Side-chain choices in a minibinder against Holin

Target, Holin: MKKKLKHFFLETKTGKWIMKSLAVLNTLEGVIHLVVAGVGAWGLIDIQAYDIRAWTPVVENFIFGIFSILTGYALGSTGHHHG

Starting binder: DPMAGLGGDVRLFIPLNAFVRELAKYSLPMLKVQLAIMRQNLKELEEDGDADPEEEEKVRFTVKVLEGQIAAAEAVL

This is the structural model for those sequences.
Amino acid sequence: MKKKLKHFFLETKTGKWIMKSLAVLNTLEGVIHLVVAGVGAWGLIDIQAYDIRAWTPVVENFIFGIFSILTGYALGSTGHHHG
Amino acid sequence: DPMAGLGGDVRLFIPLNAFVRELAKYSLPMLKVQLAIMRQNLKELEEDGDADPEEEEKVRFTVKVLEGQIAAAEAVL
């Protein structure tokens, strides 16, 4: 049937809880980093600070935030999550 | 959002950034565990000749995203 998938963490109760928790944590952390990036970008524009050193942490938070949300989404997708 | 009070204060950004860097520092080991888990899943799918191609692609995508995220974190931390 459709039992040919081999997902150690998807087939055990412990694995499911771990994967679900990791998906939630990655998404939450990603959102936090994006909010911080937004706060930084808005503040730097407000004081017209366009210096590269000032903007580096904004970019870092944005990139890390995007990756972290993508990781959370990807983990949820591979779990055959029904909602 | 356009709501007042969240308009991005540089004085607020500096300590917030320091805080989220500490947060990322603690999450990095968890990301490595996640990568190890997903690499094991991918290996099992690759070795199983009957694996669903869509499932394998999703797991492979997840491995790539984790690898990128960990590399980015290690470069800046």

All structures here are predicted, and the binding outcomes are computed from them rather than measured.

Trial 1. The binder variant Arg21 to Pro is expected to bind less tightly than the starting design, our first reference. Arg21, in the binder's first helix, forms a salt bridge with target Glu60, whereas proline makes no lasting contact. The lost charge pair is a likely cause, and proline may also strain the helix.

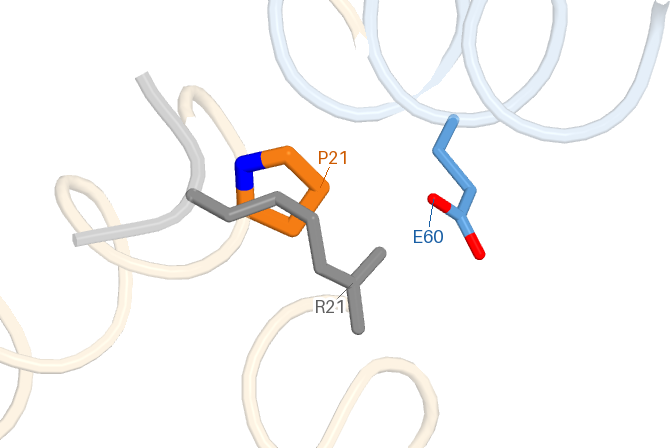
Arg21 to Pro beside target Glu60, with the old binder laid onto the new pose (old side chain gray, new one orange, target residues blue). These views use one predicted model apiece and draw its polar contacts as dashes; the text counts only contacts that most of the models share.

Trial 2. Ala72 to Phe, in the second helix, is predicted to bind far better than the reference. Alanine has no stable partner, while phenylalanine lies against target Ile63, Phe64 and Phe67. Reaching this hydrophobic patch with a longer side chain probably explains the gain. The variant becomes the reference.

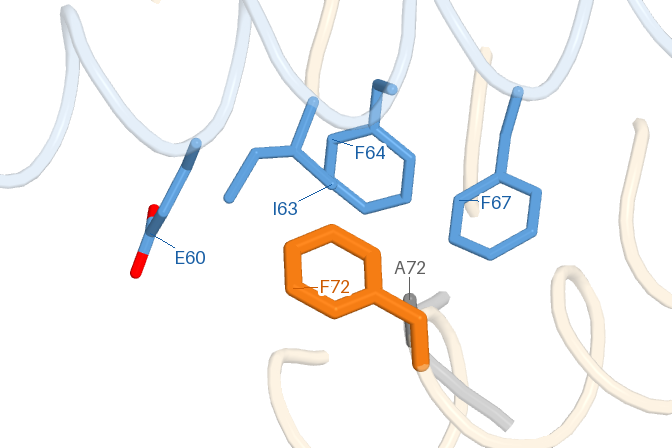
Ala72 to Phe with target Glu60, Ile63, Phe64 and Phe67.

Trial 3. Together, Glu44 to Ala, Leu45 to Gln and Phe72 to Ser are predicted to weaken binding greatly. Binder positions 44 and 45 let go of target Lys6 and Leu10, respectively, and the short serine only grazes the patch that Phe72 covered. Packing is lost in two separate regions, so no single mutation can take the blame.

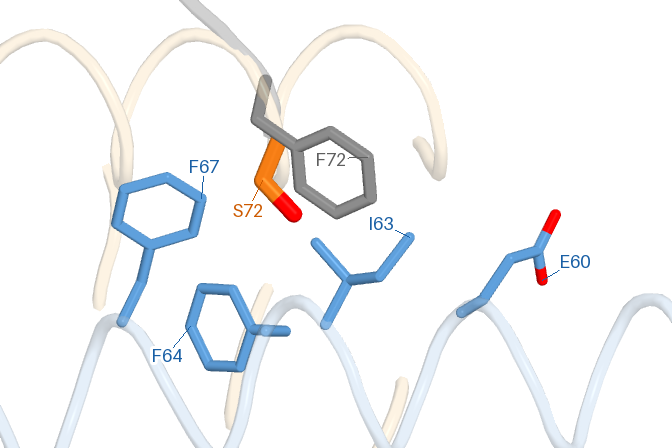
Phe72 to Ser with target Glu60, Ile63, Phe64 and Phe67.

Trial 4. For Thr62 to Asn, in the second helix, the computed verdict is strongly unfavorable. Both residues touch target Ala74 and hydrogen-bond to its backbone, but only threonine also rests against target Leu75. This suggests that the hydrogen bond is not enough, and that threonine's branched shape and methyl group matter.

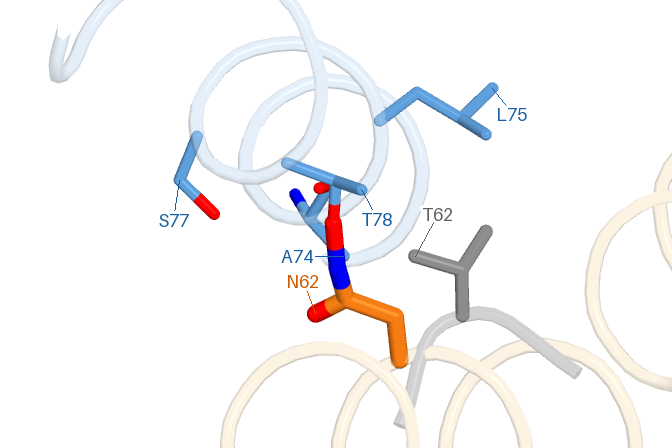
Thr62 to Asn with target Ala74, Leu75, Ser77 and Thr78.

Trial 5. Met38 to Arg, in the first helix, is modelled as probably a much worse binder. Methionine sits against target Leu75 and Thr78, a setting where a charge may be costly to bury. The variant cannot be placed reliably on the target, so there are no new contacts to test that explanation.

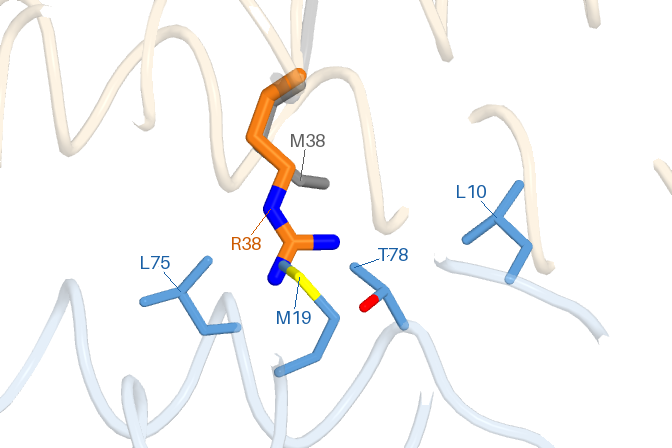
Met38 to Arg, laid onto the earlier design's pose, with target Leu10, Met19, Leu75 and Thr78.

Trial 6. The predicted effect of combining Gly8 to Pro, Val20 to Ala and Gln69 to His is an improvement. His69 keeps glutamine's contact with target Phe67 and its hydrogen bond to target Thr71, and adds packing against target Ser68. Ala20 draws back from target His33 and Val36, while Pro8 gives up glycine's faint contact with target Asp46. Binder Leu12, Leu23 and Met30 also gain contacts, so the source of the benefit is unclear. All three mutations enter the reference.

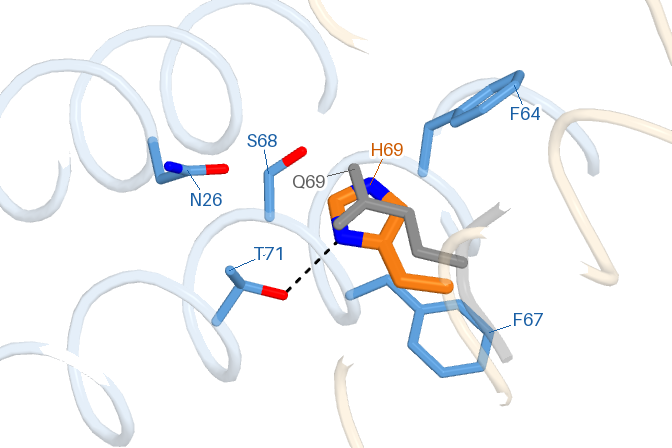
Gln69 to His with target Asn26, Phe64, Phe67, Ser68 and Thr71.

Trial 7. The Asn17 to Tyr variant is expected to bind less tightly than the reference. This first-helix asparagine hydrogen-bonds to target Asn61, whereas tyrosine reaches target Pro57 and bonds to target Glu60. Nearby, binder Phe13 loses target Val58. The compact amide seems to fit better than the bulky ring.

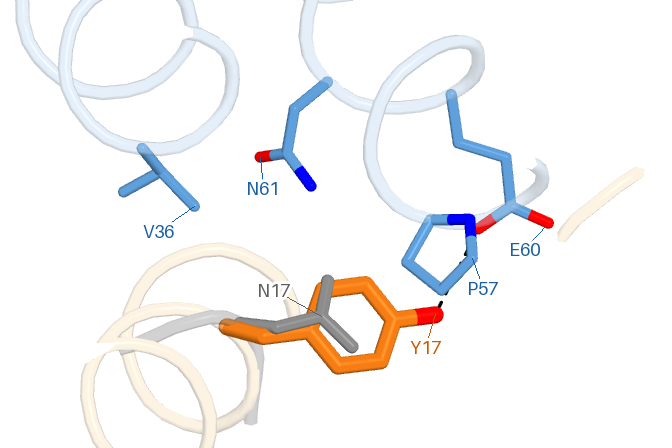
Asn17 to Tyr with target Val36, Pro57, Glu60 and Asn61.

Trial 8. Leu31 to Lys, in the first helix, comes out worse than the reference in the prediction. Leucine only brushes target Asn26 and Thr71, while lysine gains a hydrogen bond to target Asn26 and a salt bridge to target Glu29. These may not repay the cost of stripping water from a charge, and binder Ile37 and Gln40 lose contacts as well.

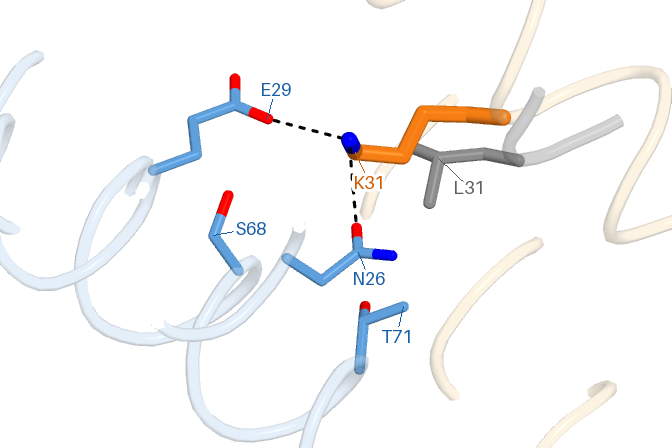
Leu31 to Lys with target Asn26, Glu29, Ser68 and Thr71.

Trial 9. Ala20 to Phe, in the first helix, is predicted to leave binding about unchanged. The ring settles on target Ile32 and Val36, where alanine offered little, but binder Leu23 loses target Glu29 and Ile32. The gain and loss may cancel. The reference keeps Ala20.

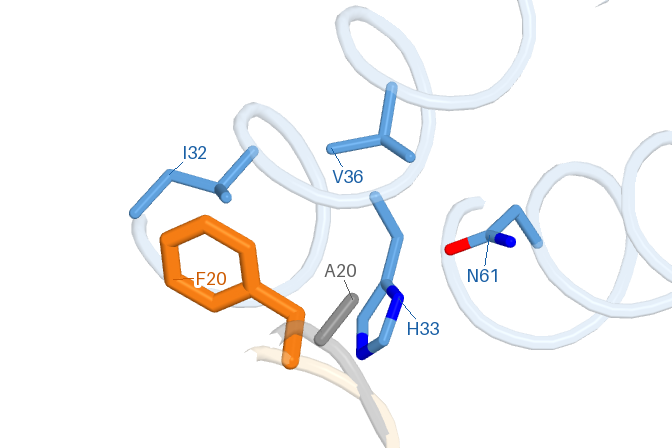
Ala20 to Phe with target Ile32, His33, Val36 and Asn61.

Trial 10. For Leu77 to Val, at the binder's C-terminus, the computed verdict is neutral. Either side chain touches target Phe64, so the smaller hydrophobic group appears sufficient. Leu77 stays.

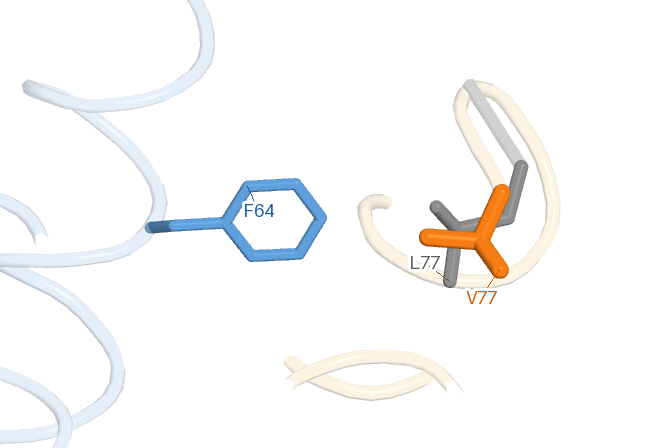
Leu77 to Val beside target Phe64.

Trial 11. Asn41 to Ile, in the first helix, is modelled as probably a better binder. Asparagine contacts target Lys6 and Leu10; isoleucine keeps both and adds target Leu5 and Phe9. A nonpolar side chain plausibly suits this surface of leucines, an aromatic ring and a lysine's hydrocarbon stem. Ile41 joins the reference.

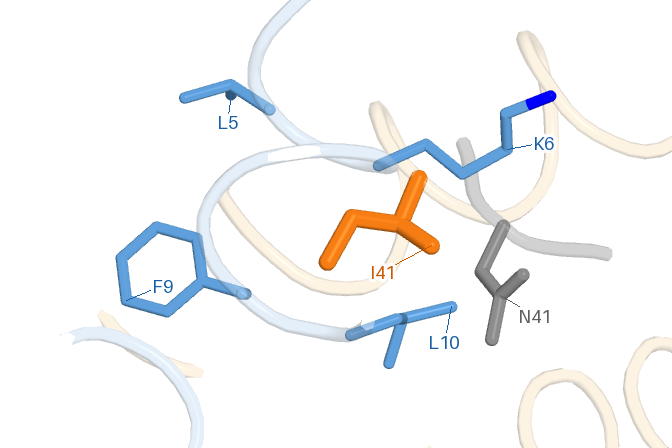
Asn41 to Ile with target Leu5, Lys6, Phe9 and Leu10.

Trial 12. The joint effect of Arg21 to Asp, Glu44 to Trp and Thr62 to Tyr is a predicted reduction in binding. Asp21 forfeits the salt bridge to target Glu60. Trp44 spreads over target Leu5, Phe9 and Leu10, and Tyr62 reaches target Tyr73 and Ser77, but the hydrogen bonds to the target backbone at Lys6 and Ala74 disappear. The added aromatic packing apparently fails to offset the losses, though the three effects cannot be separated.

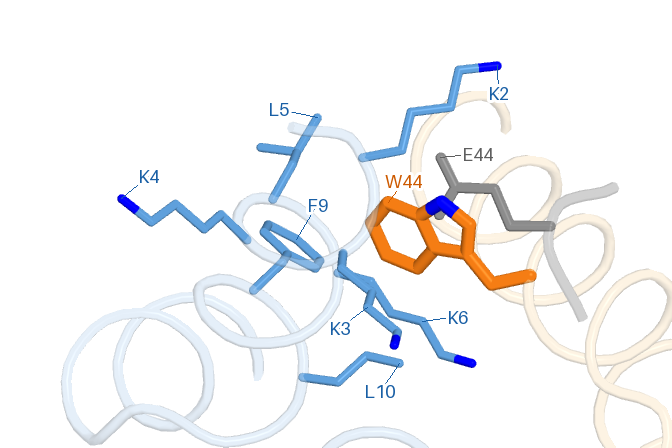
Glu44 to Trp with target Lys2 through Lys6, Phe9 and Leu10.

Trial 13. The Glu54 to Thr variant is expected to bind about as well as the reference. Neither side chain at this second-helix position holds on to the target, which is consistent with the result. Glu54 is retained.

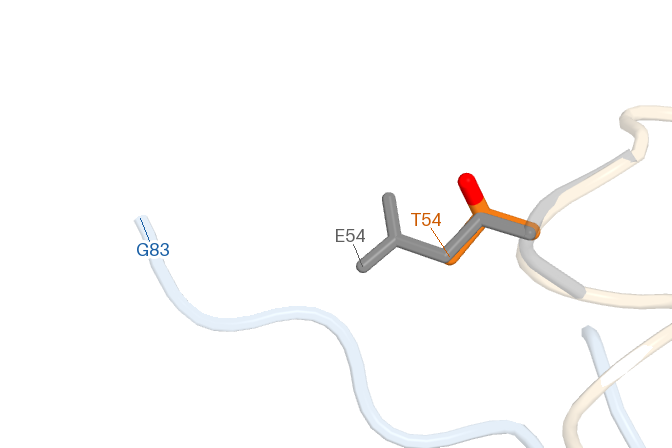
Glu54 to Thr with target Gly83.

Trial 14. Ala20 to Gln, Leu45 to Trp and Lys58 to Ser together give worse predicted binding than the reference. Unlike alanine, Gln20 lies firmly against target Ile32, His33 and Val36, with a hydrogen bond to the histidine. Trp45 adds target Leu10, and position 58 still only skims the target. Meanwhile binder Leu16, Leu23 and Ile41 lose hydrophobic contacts, so the larger residues may be unsettling their neighbors.

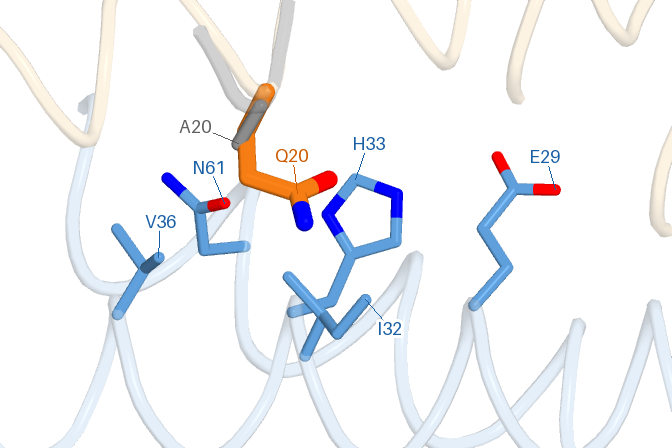
Ala20 to Gln with target Glu29, Ile32, His33, Val36 and Asn61.

Trial 15. Val59 to Arg, in the second helix, is predicted to make little difference to binding. Arginine keeps valine's contact with target Thr78 and adds hydrogen bonds to target Ser77, Thr78 and the Ala74 backbone. Such bonds may merely replace ones made with water. Val59 stays.

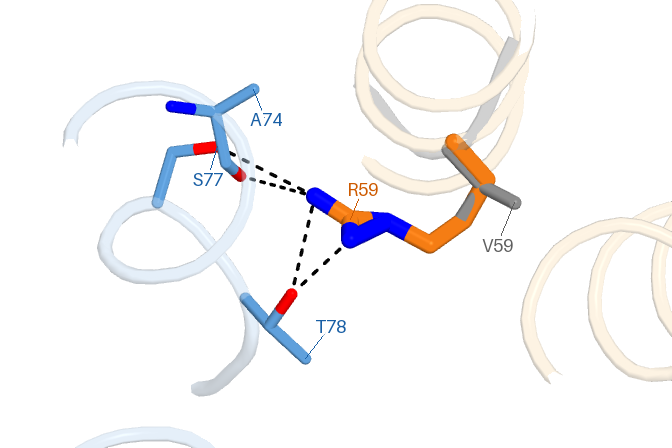
Val59 to Arg with target Ala74, Ser77 and Thr78.

Trial 16. For Leu12 to Ala, early in the first helix, the computed verdict is neutral. Leucine touches target Val39 and alanine does not, so that contact seems dispensable. The reference is unchanged.

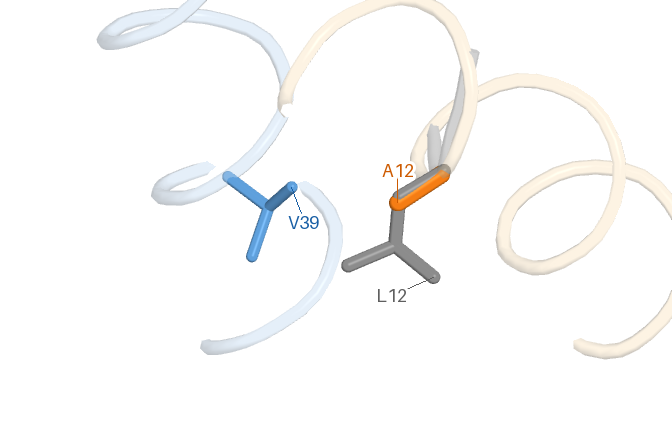
Leu12 to Ala beside target Val39.

Trial 17. The combination of Asn17 to Gly, Leu31 to Glu and Gln34 to Met is modelled as probably a worse binder. Gly17 loses the hydrogen bond to target Asn61, and Met34 loses the one to target Asn26 while staying against target Leu22. Glu31 brings a negative charge close to target Glu29, and the salt bridge of binder Arg21 also goes. Any of these could contribute.

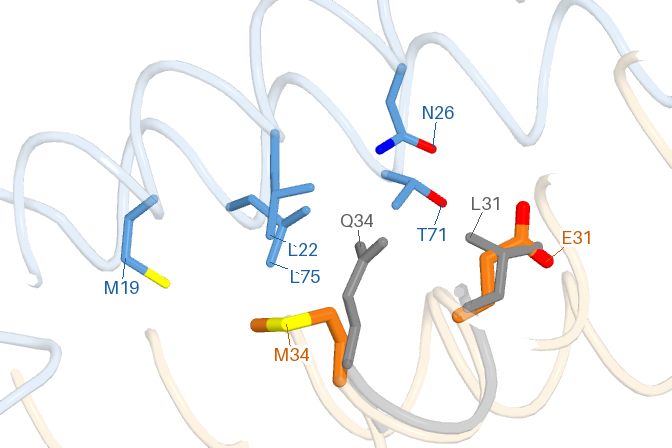
Gln34 to Met and Leu31 to Glu with target Met19, Leu22, Asn26, Thr71 and Leu75.

Trial 18. The predicted effect of Phe61 to Tyr, in the second helix, is neutral. Phenylalanine meets target Leu70, Tyr73 and Ala74, and tyrosine keeps only the last. A new hydrogen bond from binder Thr62 to target Thr78 may compensate. Phe61 is retained.

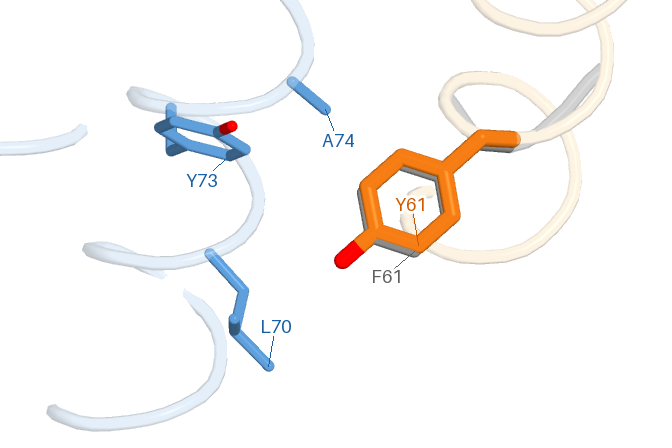
Phe61 to Tyr with target Leu70, Tyr73 and Ala74.

Trial 19. The Phe72 to Asn variant is expected to bind about as well as the reference. Asparagine holds target Phe67 but releases target Glu60, Ile63 and Phe64. Reaching Phe67, which neither alanine nor serine does firmly, may be what counts, although the contacts do not fully explain why losing the ring costs so little. Phe72 stays.

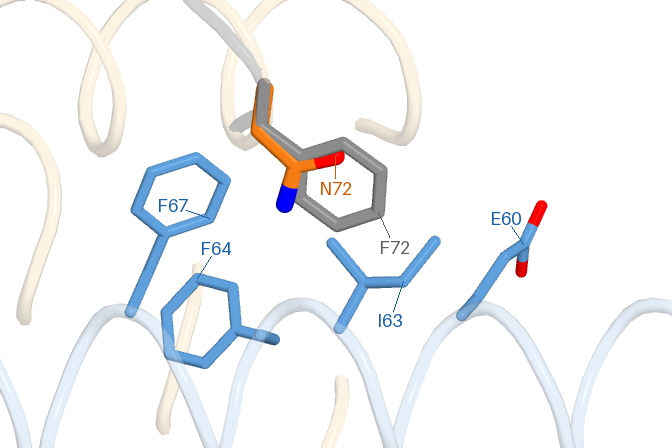
Phe72 to Asn with target Glu60, Ile63, Phe64 and Phe67.

The best design overall is the reference set in trial 11. It carries Gly8 to Pro, Val20 to Ala, Asn41 to Ile, Gln69 to His and Ala72 to Phe, and is predicted to bind far better than the start, with a confidently modelled interface.

Final binder: DPMAGLGPDVRLFIPLNAFARELAKYSLPMLKVQLAIMRQILKELEEDGDADPEEEEKVRFTVKVLEGHIAFAEAVL

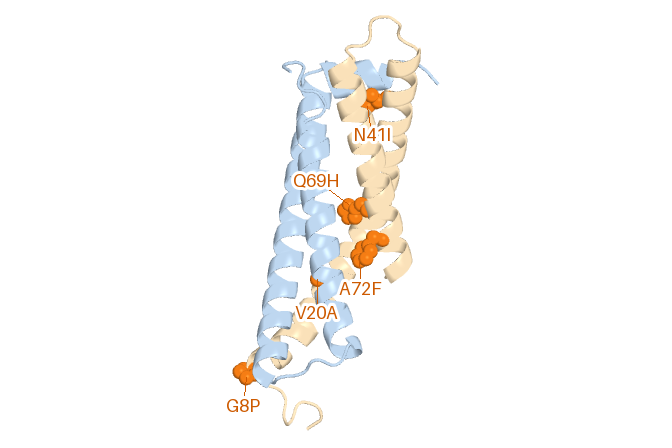
The final complex, with the target pale blue, the binder pale orange and the side chains that differ from the start as orange spheres.

Against Holin, the predictions favor nonpolar side chains at binder positions 38 and 41: methionine at the first, and isoleucine at the second to cover target Leu5, Phe9 and Leu10. Binder position 62 is best served by threonine, which both bonds to the backbone of target Ala74 and touches target Leu75. Binder position 72 appears to need enough length to reach target Phe67; phenylalanine does far better than alanine, though asparagine matches it in the final background. Pro8, Ala20 and His69 in the binder are supported only as a group.

The predictions also favor keeping two polar pairs, binder Asn17 with target Asn61 and binder Arg21 with target Glu60. Binder positions 12, 54, 59, 61 and 77 tolerate the substitutions tried. The changes to avoid in the binder are arginine at 38, asparagine at 62, proline at 21, tyrosine at 17, and lysine, or perhaps any charge, at 31. Extra hydrogen bonds or bulk do not by themselves improve predicted binding, especially when existing contacts are lost in exchange.